# Mutating an antibody against general secretion pathway protein C

Target, from Vibrio (possibly a single domain): MPQFEDKVDAIREAIARNPQEIFQYVRLSQVKRDDKVLGYRVSPGKDPALFESIGLQDGDMAVALNGLDLTDPNVMNTLFQSMNEMTEMSLTVERDGQQHDVYIQF

Starting antibody Fv: VH: QVQLVESGGGSVQPGRSLRLSCEASGFSIDDTDTHWVRQPPGKGLEWVSSINGVLSITAYADSVKGRFTISRDNARNSLYLQMNSLRLEDTAFYYCAKEDFSKDQPLMGFAYWGQGTLVTVSS VL: QSVLTQPPSASGTPGQRVTISCSGSSSNIGSDFVYWYQQLPGTAPKLLIYRVSKRPSGVPDRFSGSRSGTSASLAISGLRSEDEADYYCAAEISDELFVYVFGTGTKVTVL

Here is the predicted structure of the unmutated complex.
Amino acid sequence: MPQFEDKVDAIREAIARNPQEIFQYVRLSQVKRDDKVLGYRVSPGKDPALFESIGLQDGDMAVALNGLDLTDPNVMNTLFQSMNEMTEMSLTVERDGQQHDVYIQF
Amino acid sequence: QVQLVESGGGSVQPGRSLRLSCEASGFSIDDTDTHWVRQPPGKGLEWVSSINGVLSITAYADSVKGRFTISRDNARNSLYLQMNSLRLEDTAFYYCAKEDFSKDQPLMGFAYWGQGTLVTVSS
Amino acid sequence: QSVLTQPPSASGTPGQRVTISCSGSSSNIGSDFVYWYQQLPGTAPKLLIYRVSKRPSGVPDRFSGSRSGTSASLAISGLRSEDEADYYCAAEISDELFVYVFGTGTKVTVL
Repeated sequence: MPQFEDKVDAIREAIARNPQEIFQYVRLSQVKRDDKVLGYRVSPGKDPALFESIGLQDGDMAVALNGLDLTDPNVMNTLFQSMNEMTEMSLTVERDGQQHDVYIQF
Repeated sequence: QVQLVESGGGSVQPGRSLRLSCEASGFSIDDTDTHWVRQPPGKGLEWVSSINGVLSITAYADSVKGRFTISRDNARNSLYLQMNSLRLEDTAFYYCAKEDFSKDQPLMGFAYWGQGTLVTVSS
Repeated sequence: QSVLTQPPSASGTPGQRVTISCSGSSSNIGSDFVYWYQQLPGTAPKLLIYRVSKRPSGVPDRFSGSRSGTSASLAISGLRSEDEADYYCAAEISDELFVYVFGTGTKVTVL
């Protein structure tokens, strides 16, 4: 039987070939207050094994990627356009008022 | 309160076009994914198209690819479905639907639905 | 192209348990979350079950969902006349971004 880590490794390889596939496994929605984006709430998508393995929790709010502020719409657009060339991601989430770094290597 | 209201349905002949609109209130149209789902009278639900709220990635059912285009206008807080080259089998009620994410109920599927607008394609 | 197959009908008397199956494949139910929608006559669908087995606020606990392999099931215990409706399962297709499929639908009749 495949181990939990073997399944996660297969998912990571699929994302490495096409980074946009991460959005099948990690779903985003905007969190706004007074028309300002505060961050992006994350939740598991397909097969929550990847979501759990990288240390995300339901309701985490993503606020930075690779040290860049996701609440800036110029940063967000640039990052998504360059995703196909990324080899790793360092996601900063807010959870219970504290920040946590979540690291994803392809 | 989240509300979705469809409009733009009507009767048209095959080969013609219609544009459906779905006006949202109580949320920003781009904060989660939104969808079009159709239901021929007396028949089941069929997913038609989706647009991802954050990335604007679009997807279409095979039956409508190349003929239908989903889009949105954030300034009008509205979702659209442009339906070209309409066929008899496109006759249906068309619903817009929205996903919801919250800390307590993440990834709820199509949590909010409009009332539907009828499209009739007939000779 | 993908379809989730449901029985066309199911029935029971008040108080009974009714179970509705939803047959799919490894590319949808076997890999992804399953959702159930209730559609009362003349109304838009309503989300009944999400993430295989969870209920939104306001949905009674007599509705329950489960999955085994490539099949999912909705159970309605303590059947009531107001449960007479069409029920649809749904899932996302695993090899395409944001592509969904609905089941064929089941009409539940309360006798």

The site includes a strand running from Arg27 to Lys32, a stretch from Tyr40 to Pro48, and the hydrophobic helix residues Phe23, Met76 and Phe80. Antibody residues carry H: or L: for the heavy or light chain, and target residues have no prefix. Numbering is sequential along each chain.

Every structure and outcome here comes from computation, not from an assay. Each step mutates the best design so far, called the parent sequence. The starting antibody has no reliable modelled pose.

## Step 1: H:L55W/L:E96G

Problem: What do tryptophan in CDR-H2 and glycine in CDR-L3 do?

Solution: The pair is predicted to bind better and becomes the parent sequence. A defined pose emerges, with H:Trp55 against Phe23, Met76, Phe80 and Met83, while L:Gly96 grazes Gln24 and Lys46. A broad aromatic ring plausibly suits that hydrophobic patch, although neither mutation is tested alone.

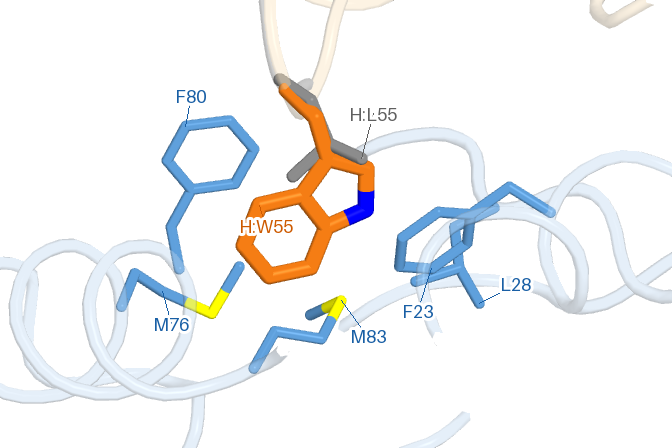
H:L55W beside Phe23, Leu28, Met76, Phe80 and Met83, with the old side chain gray, the new one orange and target residues blue. Dashes in these pictures mark polar contacts in a single prediction; the discussion ignores those that don't recur across predictions.

## Step 2: H:L107G

Problem: What happens when this CDR-H3 leucine loses its side chain?

Solution: The predicted effect is negative, so the mutation is dropped. H:Leu107 has no stable target contact, yet the pose becomes uncertain without it. Contacts do not explain this.

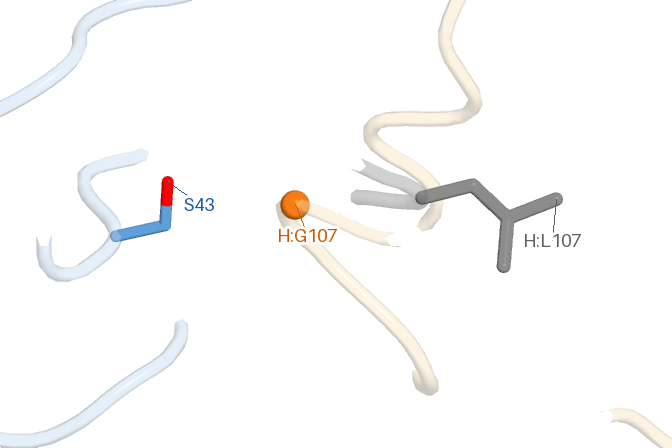
H:L107G near Ser43.

## Step 3: H:L107G/L:D32N/L:F33Y

Problem: How does the same glycine fare alongside two CDR-L1 mutations?

Solution: Predicted binding improves, and all three carry forward. L:Asn32 keeps the aspartate's packing on Lys46 and its hydrogen bond to the Asp47 backbone. L:Tyr33 retains Pro44 and adds Pro48, while H:Gly107, unlike the leucine, brushes Ser43. Elsewhere, H:Asp31 hydrogen-bonds to Ser29 through backbone, H:Phe101 meets Leu28, and L:Phe98 meets Gln24.

Since the glycine alone is unfavorable, the CDR-L1 changes probably matter, perhaps by removing a negative charge near Asp47 or covering both prolines.

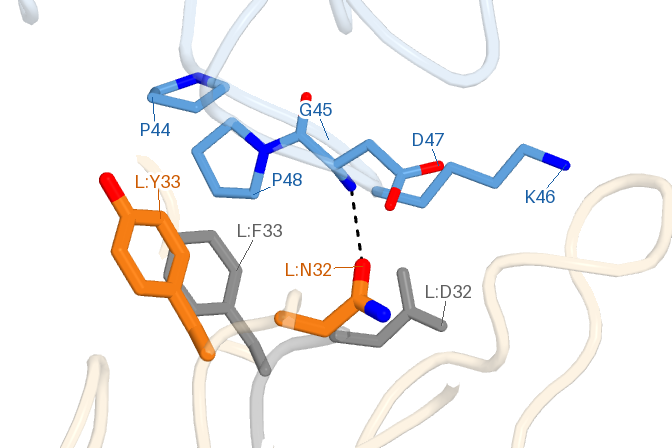
L:F33Y and L:D32N beside the target segment from Pro44 to Pro48.

## Step 4: L:K54R

Problem: What follows from exchanging one positive residue for another in CDR-L2?

Solution: The variant is predicted to bind worse and is set aside. L:Lys54 has no lasting contact, and the arginine only skims Asp58, forming no salt bridge. That leaves the decline unexplained.

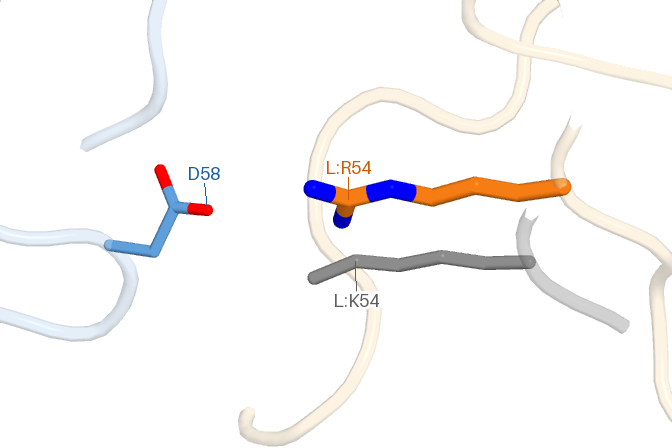
L:K54R near Asp58.

## Step 5: H:S56G

Problem: Does the serine next to H:Trp55 matter?

Solution: The predicted effect is neutral, and the parent sequence stays. Neither serine nor glycine engages the target consistently. L:Leu97 gains packing on Gln20, with no evident benefit.

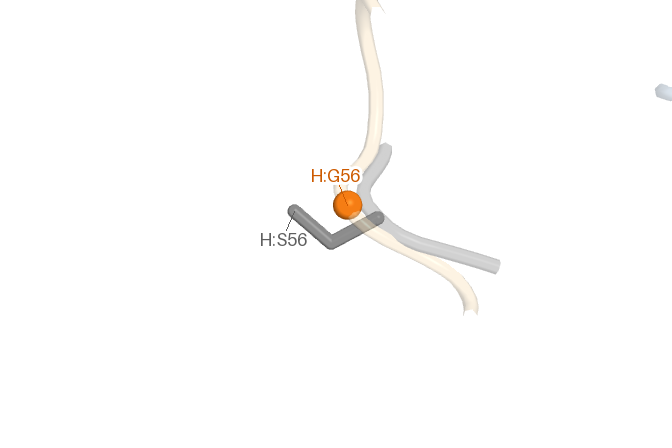
H:S56G, with no target residue close enough to draw.

## Step 6: H:V54L/L:Y33F

Problem: What do a longer CDR-H2 side chain and a return to phenylalanine in CDR-L1 do?

Solution: The predicted effect is strongly negative, and both are discarded. In the parent sequence, H:Val54 rests on Leu28 and Tyr40, and L:Tyr33 on Pro44 and Pro48. The variant has no dependable pose. Leucine may crowd its niche, or the tyrosine hydroxyl may be missed.

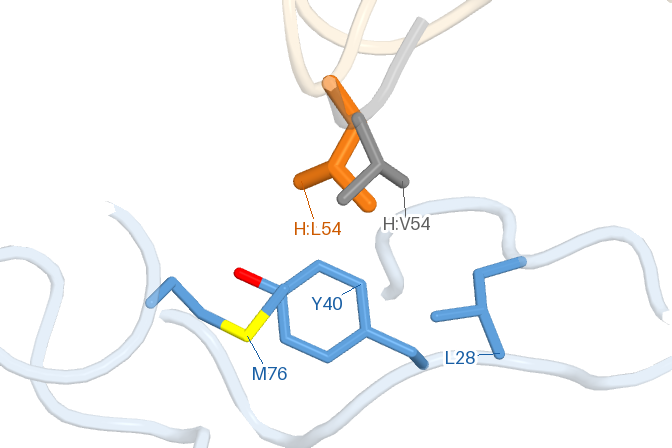
H:V54L beside Leu28, Tyr40 and Met76.

## Step 7: H:T32A/H:W55G/L:N32D

Problem: How do two smaller heavy-chain residues combine with a restored CDR-L1 aspartate?

Solution: This variant is predicted to bind far worse, loses its defined pose and is not kept. Glycine cannot cover the hydrophobic patch as H:Trp55 does, which makes it a likely cause. However, H:Thr32 lightly touches Ser29, and L:Asn32 contacts Lys46 and Asp47, so their replacements could also contribute.

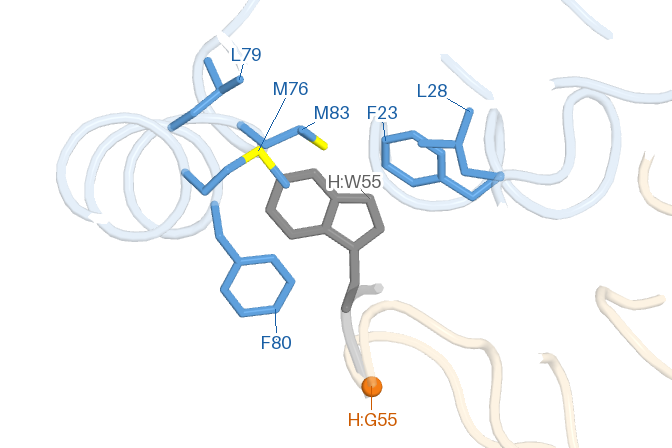
H:W55G laid onto the parent sequence's pose, near Phe23, Met76, Phe80 and Met83.

## Step 8: H:G107T/L:Y33H/L:R51E

Problem: What happens with threonine in CDR-H3, histidine in CDR-L1 and a charge reversal in CDR-L2?

Solution: Predicted binding is much worse, so the parent sequence stands. No convincing pose remains. L:Arg51 normally packs on Pro44 and forms a salt bridge with Asp58, which glutamate would be expected to repel. Histidine may also cover the prolines less well, and threonine adds bulk near Ser43. These effects cannot be separated.

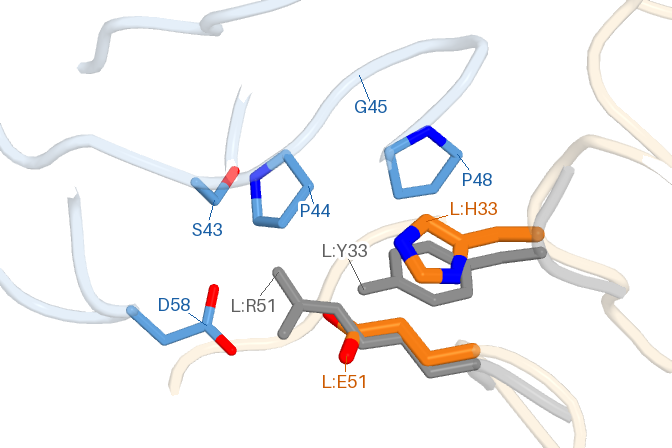
L:Y33H and L:R51E laid onto the parent sequence's pose, near Pro44, Pro48 and Asp58.

## Step 9: H:D100A

Problem: What does alanine do in place of this CDR-H3 aspartate?

Solution: The predicted effect is negative, and the aspartate stays. Neither residue holds a target contact, but neighboring H:Phe101 loses Arg27 and Leu28, and H:Asp31 loses its bond to Ser29. A new backbone hydrogen bond between L:Ser31 and Asp47 apparently fails to compensate. The aspartate may help shape its loop.

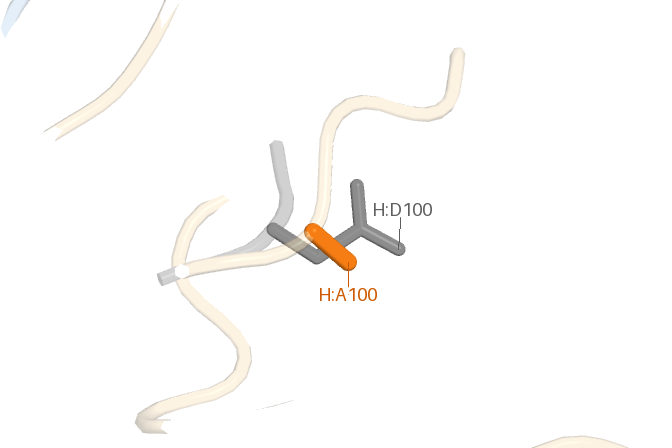
H:D100A, with no target residue within drawing range.

## Step 10: H:T32H

Problem: What does a histidine ring do here in CDR-H1?

Solution: The mutant is predicted to bind far worse and is rejected. H:Thr32 makes only glancing contact with Ser29, yet histidine leaves the pose unresolved. The ring may be too bulky for the loop to lie against the target strand.

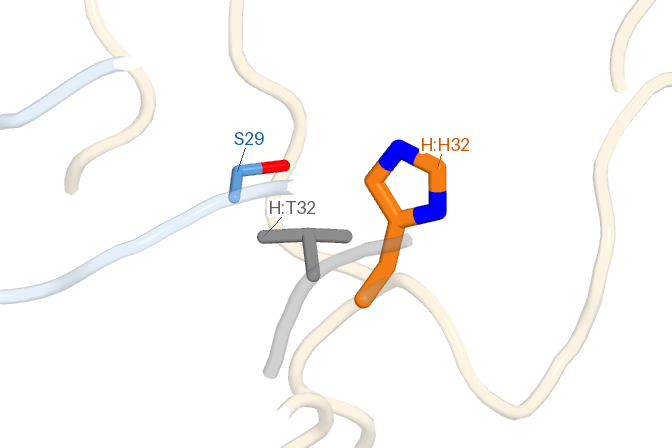
H:T32H near Ser29.

## Step 11: H:M108V

Problem: How does a short, branched residue compare with methionine in CDR-H3?

Solution: Valine is predicted to bind better and joins the parent sequence. Where methionine has no persistent contact, H:Val108 packs on Arg27. L:Arg51 also gains a hydrogen bond to Ser43, and L:Leu97 reaches Gln20. The compact side chain may let both chains settle against the target.

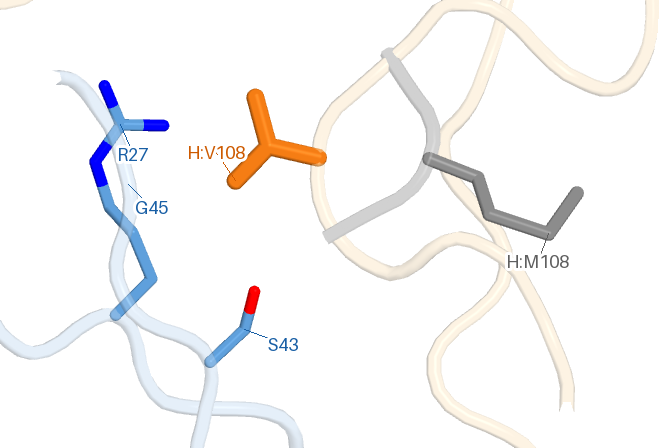
H:M108V, with the old binder laid onto the new pose, near Arg27, Ser43 and Gly45.

## Step 12: L:I93G

Problem: What follows from removing this CDR-L3 side chain?

Solution: The predicted effect is positive, and glycine carries forward. Both residues make the same backbone hydrogen bond to Lys46, so the contacts reveal no cause. Glycine might relieve strain in the loop.

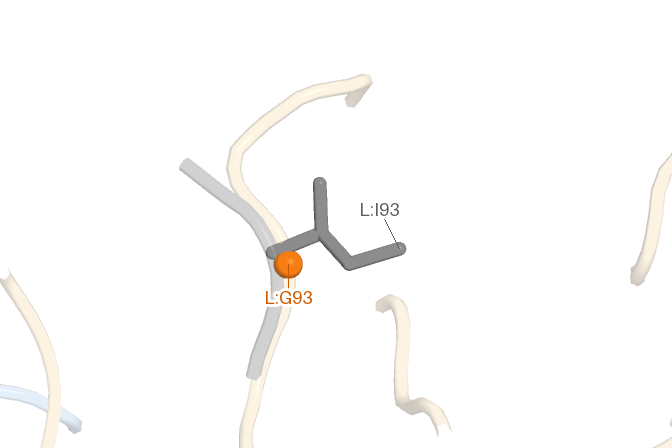
L:I93G, with no target residue near enough to show.

## Step 13: H:D100A

Problem: How does this alanine behave in the updated parent sequence?

Solution: Again it is predicted to bind worse and is dropped. Position 100 still has no steady contact of its own, but H:Ser28 and H:Asp31 let go of Lys32, and H:Asp31 loses its bond to Ser29. Disturbing CDR-H1 in both backgrounds suggests an indirect, structural role for the aspartate.

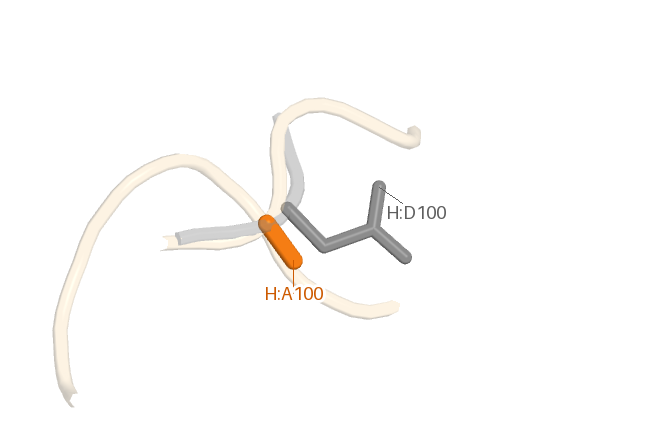
H:D100A in the updated parent sequence, with no target residue close enough to draw.

## Step 14: H:D30E/H:F101Y/L:F98D

Problem: What do a longer acid in CDR-H1 and polar replacements for phenylalanines in both CDR3 loops do?

Solution: The predicted effect is sharply negative, and none is retained. H:Glu30 keeps the salt bridge to Lys32 but loses the hydrogen bonds to Gln30. H:Phe101 packs on Arg27, Ser29, Arg41 and Ser43, whereas tyrosine keeps only Ser29. L:Asp98 trades packing on Phe23 and Arg27, plus a backbone bond to Gln24, for a salt bridge with Arg27.

H:Ser28, H:Asp31 and H:Ile57 also lose contacts. One new charge pair seemingly cannot repay so many losses.

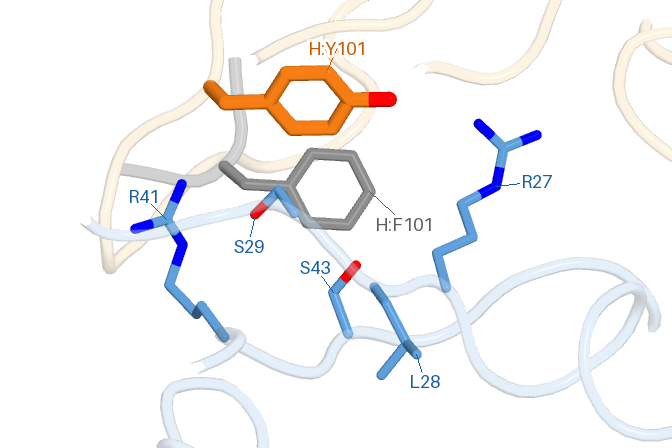
H:F101Y beside Arg27, Ser29, Arg41 and Ser43.

## Step 15: L:N32D/L:Y33F/L:Y100S

Problem: What happens when CDR-L1 returns to its starting sequence and a CDR-L3 tyrosine becomes serine?

Solution: The combination is predicted to bind much worse, leaving the parent sequence unchanged. L:Asn32 packs on Lys46, whereas aspartate bonds to the Asp47 backbone and brings two negative charges together. L:Phe33 touches both prolines but lacks the tyrosine's packing and backbone bond with Lys46. L:Ser100 loses a faint contact with Arg27.

H:Val108 also leaves Arg27, L:Ser31 leaves Lys7, and L:Leu97 leaves Glu21. Charge repulsion is plausible, but no single mutation can be blamed.

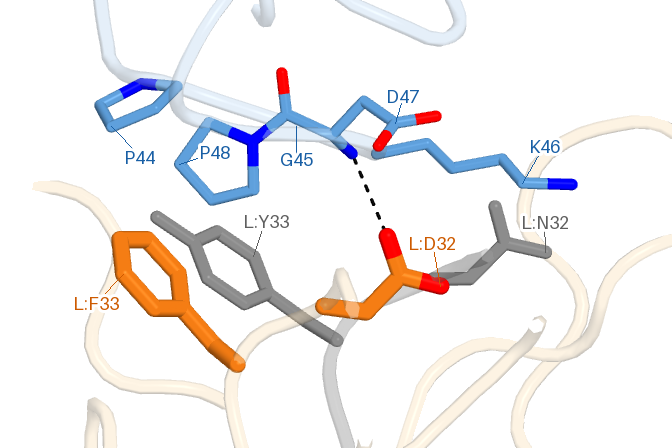
L:Y33F and L:N32D beside Pro44, Lys46, Asp47 and Pro48.

## The resulting design

The best design comes from step 12 and carries H:L55W/H:L107G/H:M108V/L:D32N/L:F33Y/L:I93G/L:E96G. It is predicted to bind far better than the start, with a confidently modelled interface.

Final sequence: VH: QVQLVESGGGSVQPGRSLRLSCEASGFSIDDTDTHWVRQPPGKGLEWVSSINGVWSITAYADSVKGRFTISRDNARNSLYLQMNSLRLEDTAFYYCAKEDFSKDQPGVGFAYWGQGTLVTVSS VL: QSVLTQPPSASGTPGQRVTISCSGSSSNIGSNYVYWYQQLPGTAPKLLIYRVSKRPSGVPDRFSGSRSGTSASLAISGLRSEDEADYYCAAEGSDGLFVYVFGTGTKVTVL

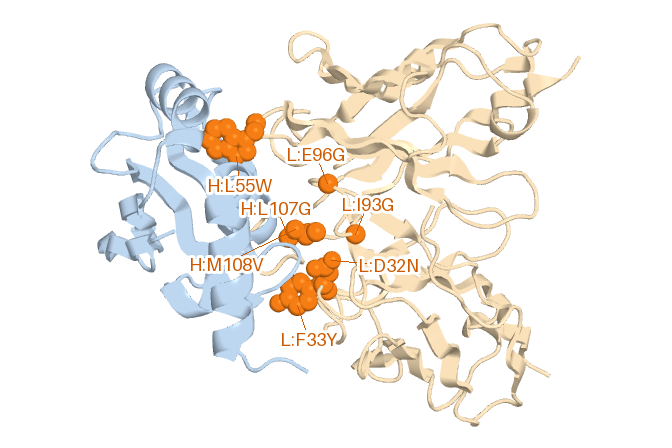
The whole final complex, with the target pale blue, the binder pale orange and side chains that differ from the start as orange spheres.

## What this target wants

The predictions favor hydrophobic cover for the patch around Phe23, Leu28, Met76 and Phe80, supplied by a large aromatic at H:55 and flanked by H:Val54 and H:Ile57. Arg27 is surrounded by both packing groups (H:Phe101, H:Val108, L:Phe98) and acids (H:Asp33, H:Glu99, L:Glu92). Short acids at H:30 and H:31 pair with Lys32 and hydrogen-bond along the strand.

Around Pro44 to Pro48, the favored design offers neutral L:Asn32, aromatic L:Tyr33 and the backbone of L:Gly93, while positive L:Arg51 pairs with Asp58.

Single mutations argue against histidine at H:32, arginine at L:54, alanine at H:100, and glycine at H:107 without its CDR-L1 partners. Less certainly, because they appear only in combinations, the predictions disfavor stripping or polarizing the interface aromatics, lengthening H:Asp30 or H:Val54, and placing acids near Asp47 or Asp58.